# Reading an antibody interface with an Amphi-Trp protein

The starting design is an antibody Fv that sits across loops and strands of its target, an Amphi-Trp domain-containing protein from Bacillales.

Target: MSFIYKVLVSDMELLAAALSEVNVTVAVKSGAGVVEPGGPIRAYTPNSVRIRGLSYNRELHEFRVTLEWKEQN

Starting design: VH: QVQLVQSGAEVKKPGASVKVSCKASGYTSTRYTIHWVRQAPGQGLEWMGWISLGYGTTNYAQKVQGRVTMTADTSTSTAYMDLRSLRSDDTAVYYCARREGDYGLAVWGQGTTVTVSS VL: DIVMTQTPLSLSVTPGQPASISCKSSQSLLDDFGYNLLYWYLQKPGQPPQLLIYEASKRFSGVPDRFSGSGSGTDFTLKISRVEAEDVGIYYCMQANPESYTFGQGTKVEIK

Predicted complex (target, then binder):
Amino acid sequence: MSFIYKVLVSDMELLAAALSEVNVTVAVKSGAGVVEPGGPIRAYTPNSVRIRGLSYNRELHEFRVTLEWKEQN
Amino acid sequence: QVQLVQSGAEVKKPGASVKVSCKASGYTSTRYTIHWVRQAPGQGLEWMGWISLGYGTTNYAQKVQGRVTMTADTSTSTAYMDLRSLRSDDTAVYYCARREGDYGLAVWGQGTTVTVSS
Amino acid sequence: DIVMTQTPLSLSVTPGQPASISCKSSQSLLDDFGYNLLYWYLQKPGQPPQLLIYEASKRFSGVPDRFSGSGSGTDFTLKISRVEAEDVGIYYCMQANPESYTFGQGTKVEIK
């Protein structure tokens, strides 16, 4: 099972995700995996994104929106 | 109205292991975190770590690193905490708790008493 | 790890009188958004902990307004304006961040 996802990088992308209340998953960039299984973006600054009551540093984390679930064949 | 129901009390000998379960009922998602918190008799609360369901990402408190394994079965909405090489100071009530957005750890299981004695 | 220190560790209160519990953290709990990630719990005898206050000052659903939280950064206070018999138990502060959660030692509140 795999996901196609878009990584949110720019302020415009973060704003669009926040306004649409789309579910955003957070992963550690260093490869440790997902640390936030998902929730809407509630706020962001140049340094951080707030999801489900916690702050995630934008430099250390990757913010993902699932575009499509696909079964690998 | 999520409820967390834990497995029953356990009595173990030093050196053994214990596996405690925590089943979520009511509305459930495959994308949440379950925390484990223990409390020795007459003592305070001690955070042990969390597991993110769906992805299986874990984070363990330093004190139990190397002796604990947290797993989950998303098909049954059940999280597990397996503590190995038990010592008498592992005697405690073990709680699971679910993070509820801004509220933090707002939903708690009833607790599972683990007694480690010779 | 962030160390959470509560004072006092024990408190005997005459019914109807106020109570105040201090919680100090070894590092600031104020995030980039101006929220203090500080929580207060009550553990009544024989029960799991229950959430009272989140984000330092916000009352959780169903919590009476005699409970109030205040403070910012490293110094936090839980106040009970008029202690009732049902308020007995152990109060804990907790800090949260994505990597770790830490509780204070607890404050036992009794009616005298």

Every structure and binding effect described here is computed, not measured. H: and L: mark the binder's heavy and light chains, target residues have no prefix, and numbering is sequential along each chain.

In CDR-H2, H:W50 rests on V35, H:Y55 covers T25, V34 and P37, and H:T57 hydrogen-bonds to the V34 backbone. In CDR-H3, H:R99 forms a salt bridge with E36, as H:D102 does with R50. On the light chain, L:F33 lies across the strands around Y44 and V49, L:Y35 and L:E55 meet R50, and L:P98 touches L54 and Y56.

Each mutant is compared with the parent, the best design so far, and its edits carry forward only if it ranks higher.

## 1. H:G101D

What does adding an acid to CDR-H3 do?

Prediction: H:G101D ranks about level with the parent. Like glycine, aspartate only grazes R52 and G53, forming no steady salt bridge with the arginine.

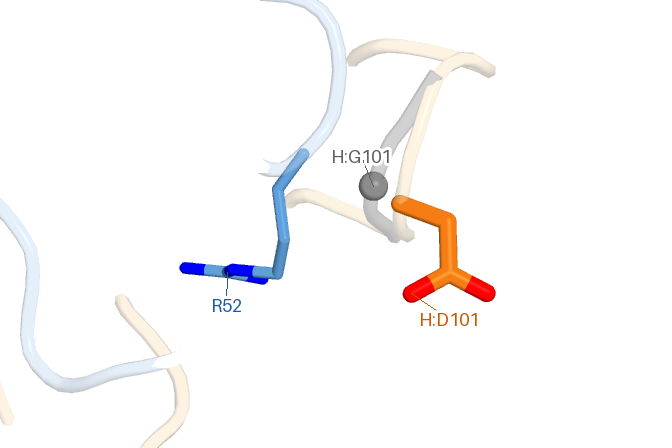
H:G101D is shown near R52, with the old residue gray, the new side chain orange and the target blue. Dashes in these pictures mark polar contacts in a single prediction; the text follows the consensus of the predictions, so the two can differ.

## 2. H:Y103A

Does this CDR-H3 position need its ring?

Prediction: H:Y103A leaves predicted binding essentially unchanged. Neither residue keeps a contact with the target, so the ring appears dispensable at the interface.

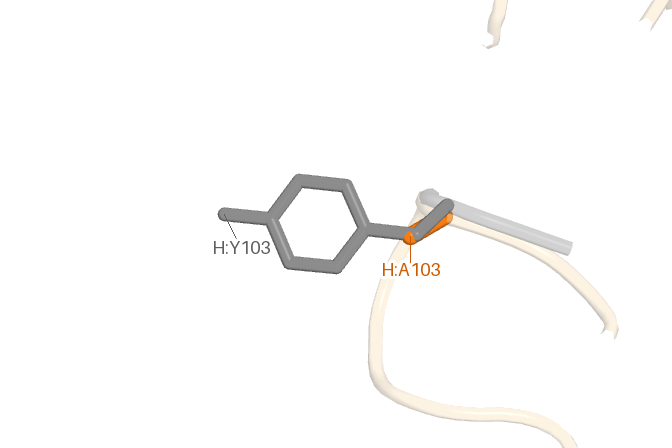
H:Y103A is shown with no target residue close enough to draw.

## 3. H:Y55F and L:D32H

What if CDR-H2 loses a hydroxyl and CDR-L1 an acid?

Prediction: H:Y55F with L:D32H is expected to hurt. Phenylalanine still covers T25, V34 and P37, while histidine keeps the hydrogen bond to S48 and adds contact with N47. These contacts do not explain the decline, and either edit could be responsible.

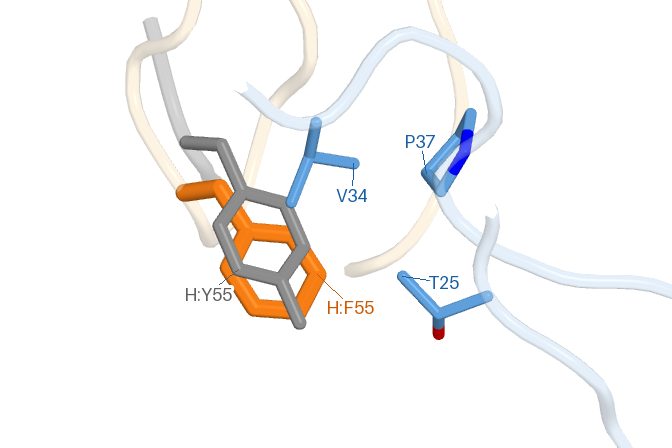
H:Y55F is shown with T25, V34 and P37.

## 4. H:Y32S

Can serine stand in for this CDR-H1 tyrosine?

Prediction: H:Y32S ranks about the same. Tyrosine brushes P37 and R52, whereas serine has no lasting contact, suggesting that those glancing touches contribute little.

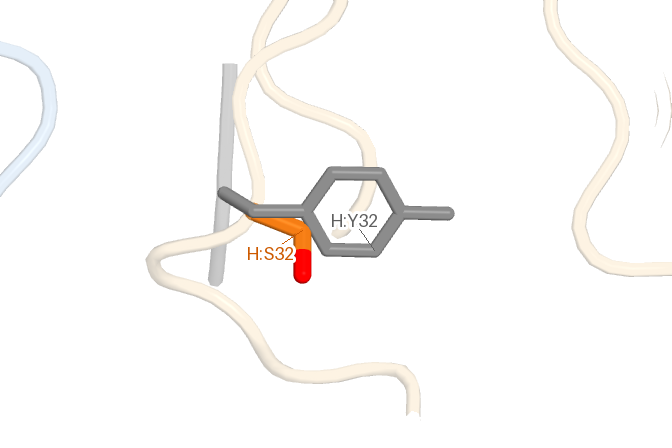
H:Y32S is shown with the old binder laid onto the new pose and no target residue near enough to draw.

## 5. H:R31V and L:N97M

How do hydrophobic replacements in CDR-H1 and CDR-L3 fare?

Prediction: With H:R31V and L:N97M, predicted binding is far weaker. Valine settles against P37, where arginine only skimmed N23, P37 and R52. Methionine loses asparagine's faint touch on L54, and L:E99 gains a hydrogen bond to the target's H61. So large a drop is not evident from these contacts and cannot be assigned to either edit.

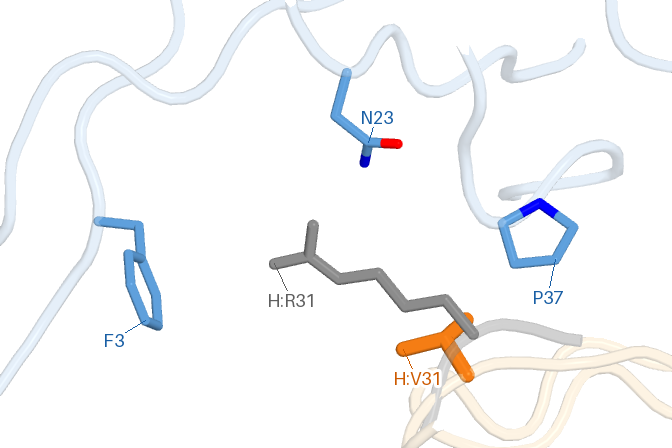
H:R31V is shown with F3, N23 and P37.

## 6. H:Y32H and L:Y101F

What follows when peripheral tyrosines become other aromatics?

Prediction: The predicted effect of H:Y32H with L:Y101F is neutral. Histidine still brushes P37 but no longer R52, and phenylalanine in CDR-L3 gives up a marginal contact with L54. Neither tyrosine seems to have much to lose.

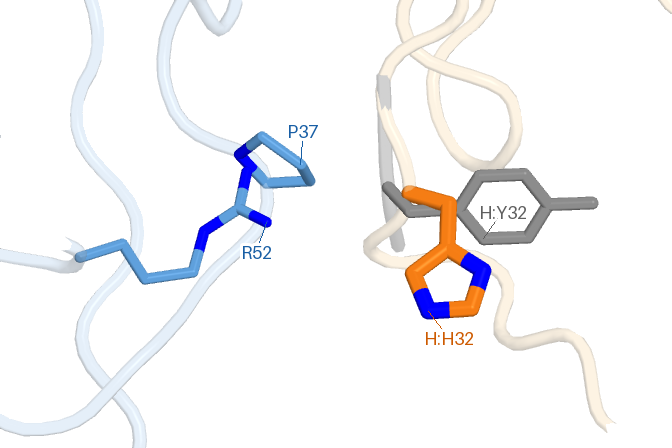
H:Y32H is shown with P37 and R52.

## 7. H:D102Q and L:E99Q

What if an acid in each CDR3 becomes an amide?

Prediction: H:D102Q with L:E99Q ranks alongside the parent. H:Q102 loses aspartate's salt bridge to R50 and hydrogen bond to the G53 backbone, while L:Q99 stays at the fringe of the target's H61. The bridge may be expendable because L:E55 also pairs with R50.

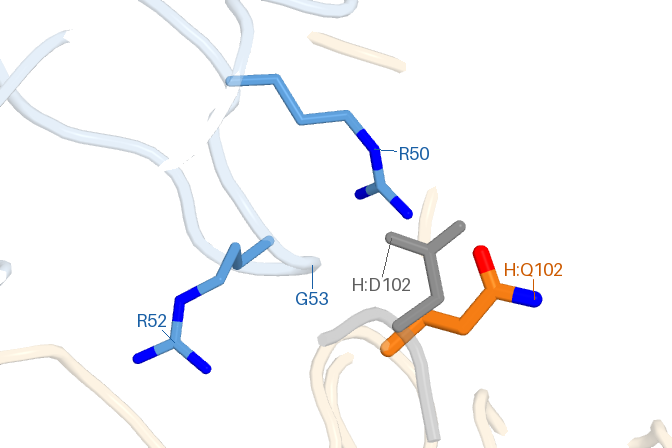
H:D102Q is shown with R50, R52 and G53.

## 8. H:T33L and H:R99H

How does leucine in CDR-H1 combine with histidine in CDR-H3?

Prediction: H:T33L and H:R99H make little difference to predicted binding. Leucine presses on P37, which threonine hardly reached, and H:T57 gains contact with G33. Histidine loses the E36 salt bridge but still lies against R52 and L54 and hydrogen-bonds to R52. Removing arginine's positive charge from beside R52 may offset the lost bridge.

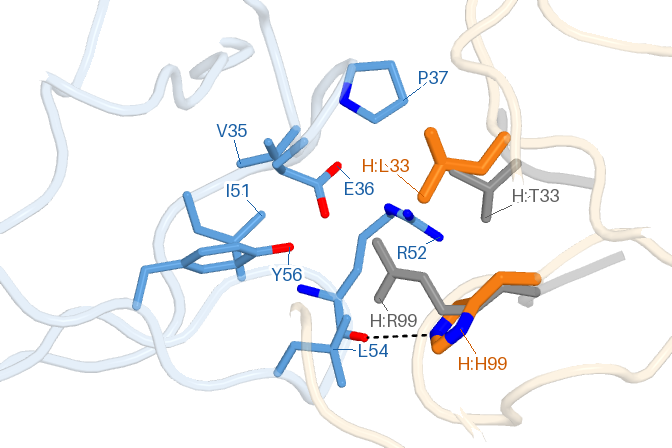
H:R99H and H:T33L are shown with target residues including E36, P37, R52 and L54.

## 9. H:T33Q and H:D102E

What do longer polar side chains do in CDR-H1 and CDR-H3?

Prediction: H:T33Q with H:D102E ranks higher and becomes the parent. Glutamine trades faint contacts with P37 and R52 for a light touch on V35. Glutamate keeps the negative charge but loses the R50 salt bridge and G53 hydrogen bond. The contacts leave the gain unexplained, and neither edit can be credited alone.

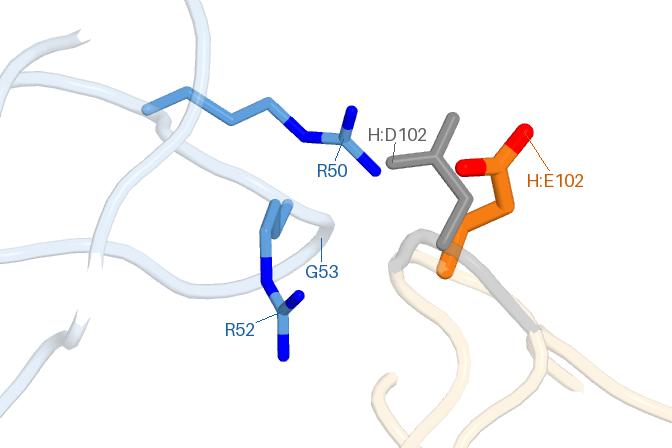
H:D102E is shown with R50, R52 and G53.

## 10. H:R99S

Can a small polar residue replace the arginine beside R52?

Prediction: H:R99S is predicted to weaken binding. Serine scarcely reaches R52, giving up the E36 bridge, the bond to the R52 backbone and the packing against R52 and L54. New hydrogen bonds elsewhere (H:Q33 to V35, H:E102 to R52, L:D32 to T45) do not compensate. Since histidine is tolerated in mutant 8, packing and backbone bonding may matter more than charge.

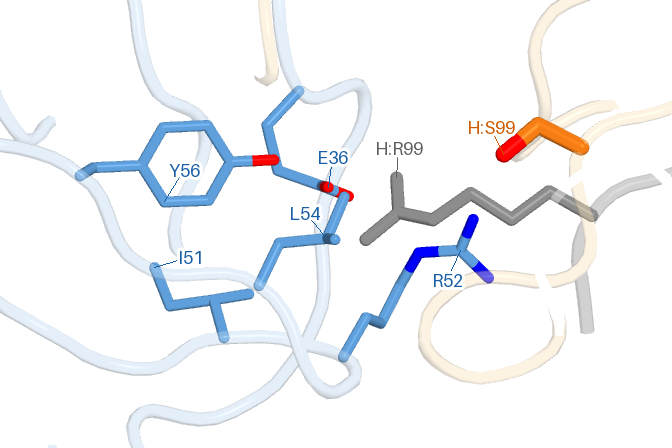
H:R99S is shown with E36, I51, R52, L54 and Y56.

## 11. L:F33W and L:P98F

What happens with larger rings in CDR-L1 and CDR-L3?

Prediction: L:F33W with L:P98F ranks far lower. In the parent, L:F33 fits against A43, Y44, T45, S48, V49, R50 and S55, and L:P98 meets Y56. The mutant cannot be placed reliably, so its contacts are unknown. Tryptophan might crowd a snug site, or losing proline might reshape CDR-L3.

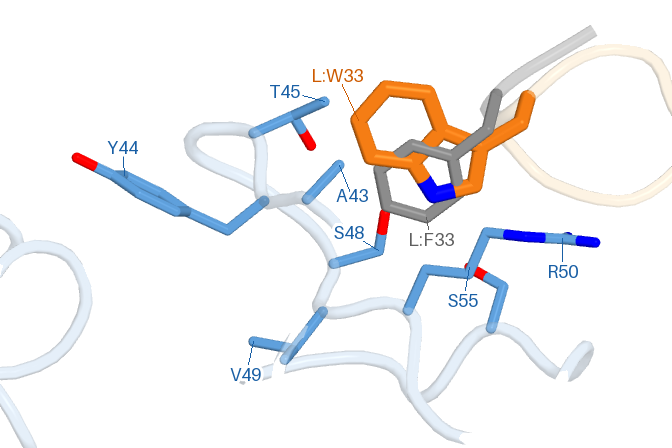
L:F33W is shown with A43, Y44, T45, S48, V49, R50 and S55.

## 12. H:R31S and H:S52V

What comes of shortening one side chain near P37 and making another nonpolar?

Prediction: H:R31S with H:S52V is expected to help, and both edits carry forward. H:S31 keeps the contact that the parent's arginine makes with P37, while H:V52 in CDR-H2 reaches V35 as well as P37. H:Q33 gains a hydrogen bond to the V35 backbone, though packing is lost between H:Y55 and T25 and between H:R99 and R52. Valine plausibly suits this hydrophobic patch, but its effect is not isolated.

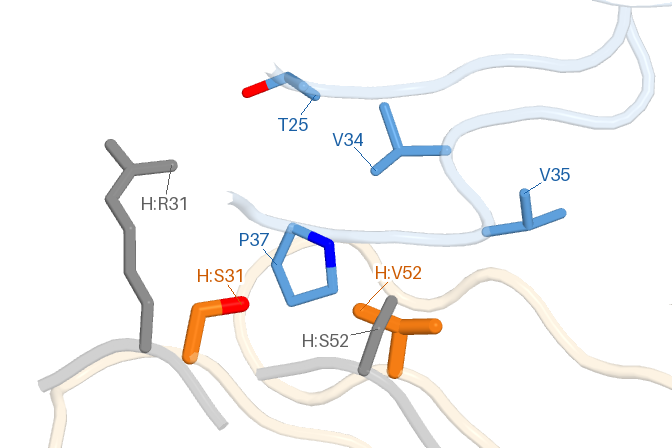
H:S52V and H:R31S are shown with T25, V34, V35 and P37.

## 13. H:T57Y

How does an aromatic ring fare beside the V34 backbone?

Prediction: The predicted effect of H:T57Y is negative. Tyrosine adds V35 to threonine's contacts with G33 and V34 but loses the hydrogen bond to the V34 backbone. That bond seems worth more than the added surface.

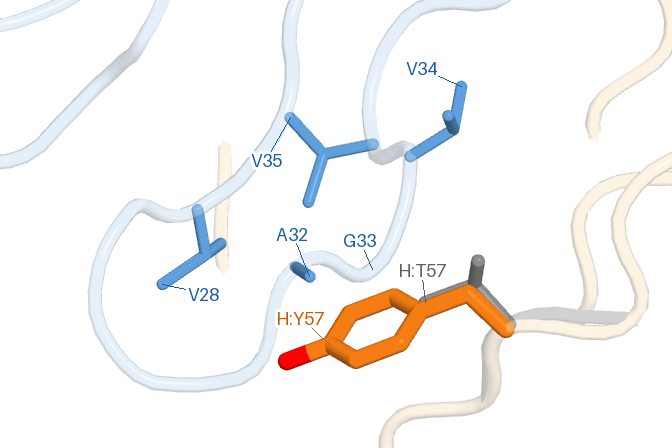
H:T57Y is shown with V28, A32, G33, V34 and V35.

## 14. H:T57S

What if the same threonine loses its methyl group?

Prediction: H:T57S is predicted to strengthen binding and joins the parent. Serine keeps the G33 contact and the bond to the V34 backbone, while packing against V34 passes to H:V52. Removing the methyl may let that valine settle closer.

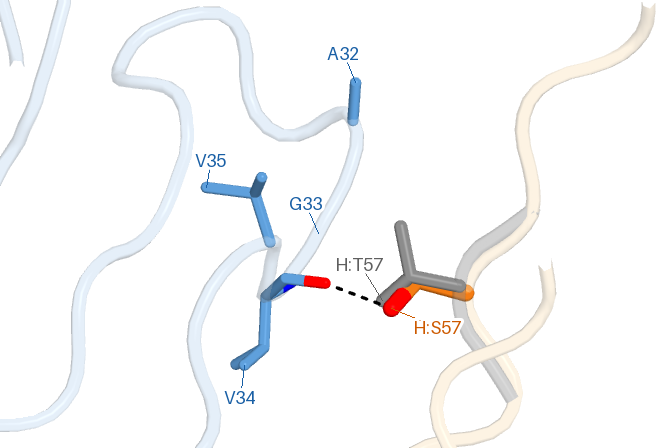
H:T57S is shown with A32, G33, V34 and V35.

## 15. H:E102L and L:Y101W

Do more hydrophobic residues suit the edges of the CDR3 loops?

Prediction: H:E102L with L:Y101W ranks lower. As before, the heavy-chain position skims R52 and G53 and the light-chain position skims L54, while H:R99 regains packing against R52. The contacts offer no clear cause, though lost polarity near arginine or tryptophan's bulk could contribute.

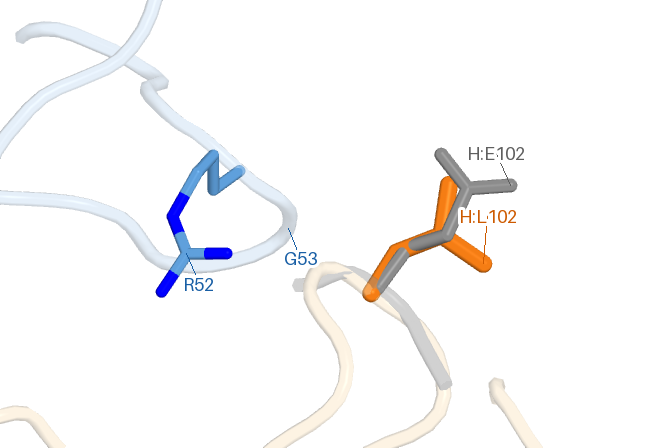
H:E102L is shown with R52 and G53.

## 16. H:Y55D

Can an acid replace the CDR-H2 tyrosine?

Prediction: H:Y55D makes predicted binding much weaker. Aspartate touches V34 but loses P37, and H:V52 slips off V35. A short, charged side chain is probably a poor substitute for a ring on this nonpolar surface.

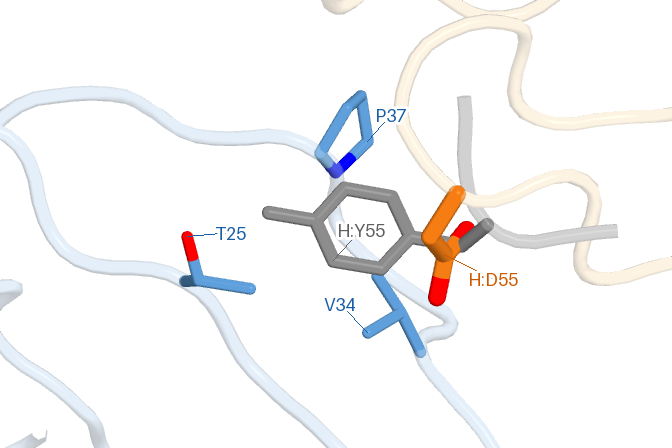
H:Y55D is shown with T25, V34 and P37.

## 17. H:S57M

What does a long, flexible side chain do beside G33?

Prediction: H:S57M is expected to hurt. Methionine spreads over G33, V34 and V35 but lacks serine's hydrogen bond to the V34 backbone. As with tyrosine here, wider contact apparently cannot replace that bond.

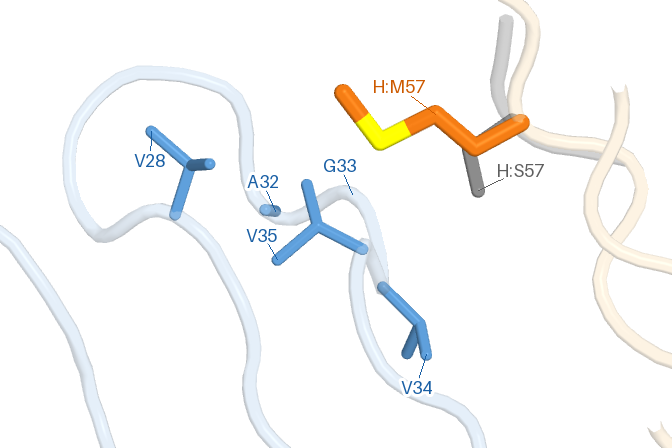
H:S57M is shown with V28, A32, G33, V34 and V35.

## The resulting design and what the target wants

Mutant 14 is the best overall. It carries H:R31S, H:T33Q, H:S52V, H:T57S and H:D102E, ranks far higher than the start, and has a confidently predicted interface.

Final design: VH: QVQLVQSGAEVKKPGASVKVSCKASGYTSTSYQIHWVRQAPGQGLEWMGWIVLGYGSTNYAQKVQGRVTMTADTSTSTAYMDLRSLRSDDTAVYYCARREGEYGLAVWGQGTTVTVSS VL: DIVMTQTPLSLSVTPGQPASISCKSSQSLLDDFGYNLLYWYLQKPGQPPQLLIYEASKRFSGVPDRFSGSGSGTDFTLKISRVEAEDVGIYYCMQANPESYTFGQGTKVEIK

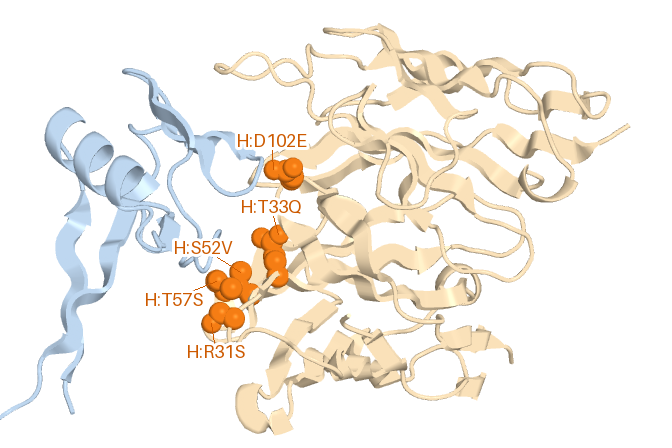
The final complex is shown with the target pale blue, the binder pale orange and the side chains that differ from the start as orange spheres.

Along the target loop from G33 to P37, the predictions favor nonpolar cover for the side chains and polar partners for the backbone. H:W50, H:V52 and the ring of H:Y55 supply the cover, while H:Q33 and H:S57 supply the hydrogen bonds. H:57 does best with a small hydroxyl-bearing residue, serine ahead of threonine.

Near R52 and L54, they favor a residue at H:99 large enough to pack and bond to the backbone, such as arginine or perhaps histidine. Polar residues are accepted at H:102 without a salt bridge. On the strands, the favored design retains L:F33, with L:D32 bonding to S48, L:P98 against Y56, and R50 held by the ring of L:Y35 and the acids L:D31 and L:E55.

The predictions argue against bulk at H:57, aspartate at H:55 and serine at H:99. They also disfavor, as pairs, H:Y55F with L:D32H and H:E102L with L:Y101W, and more strongly H:R31V with L:N97M and L:F33W with L:P98F.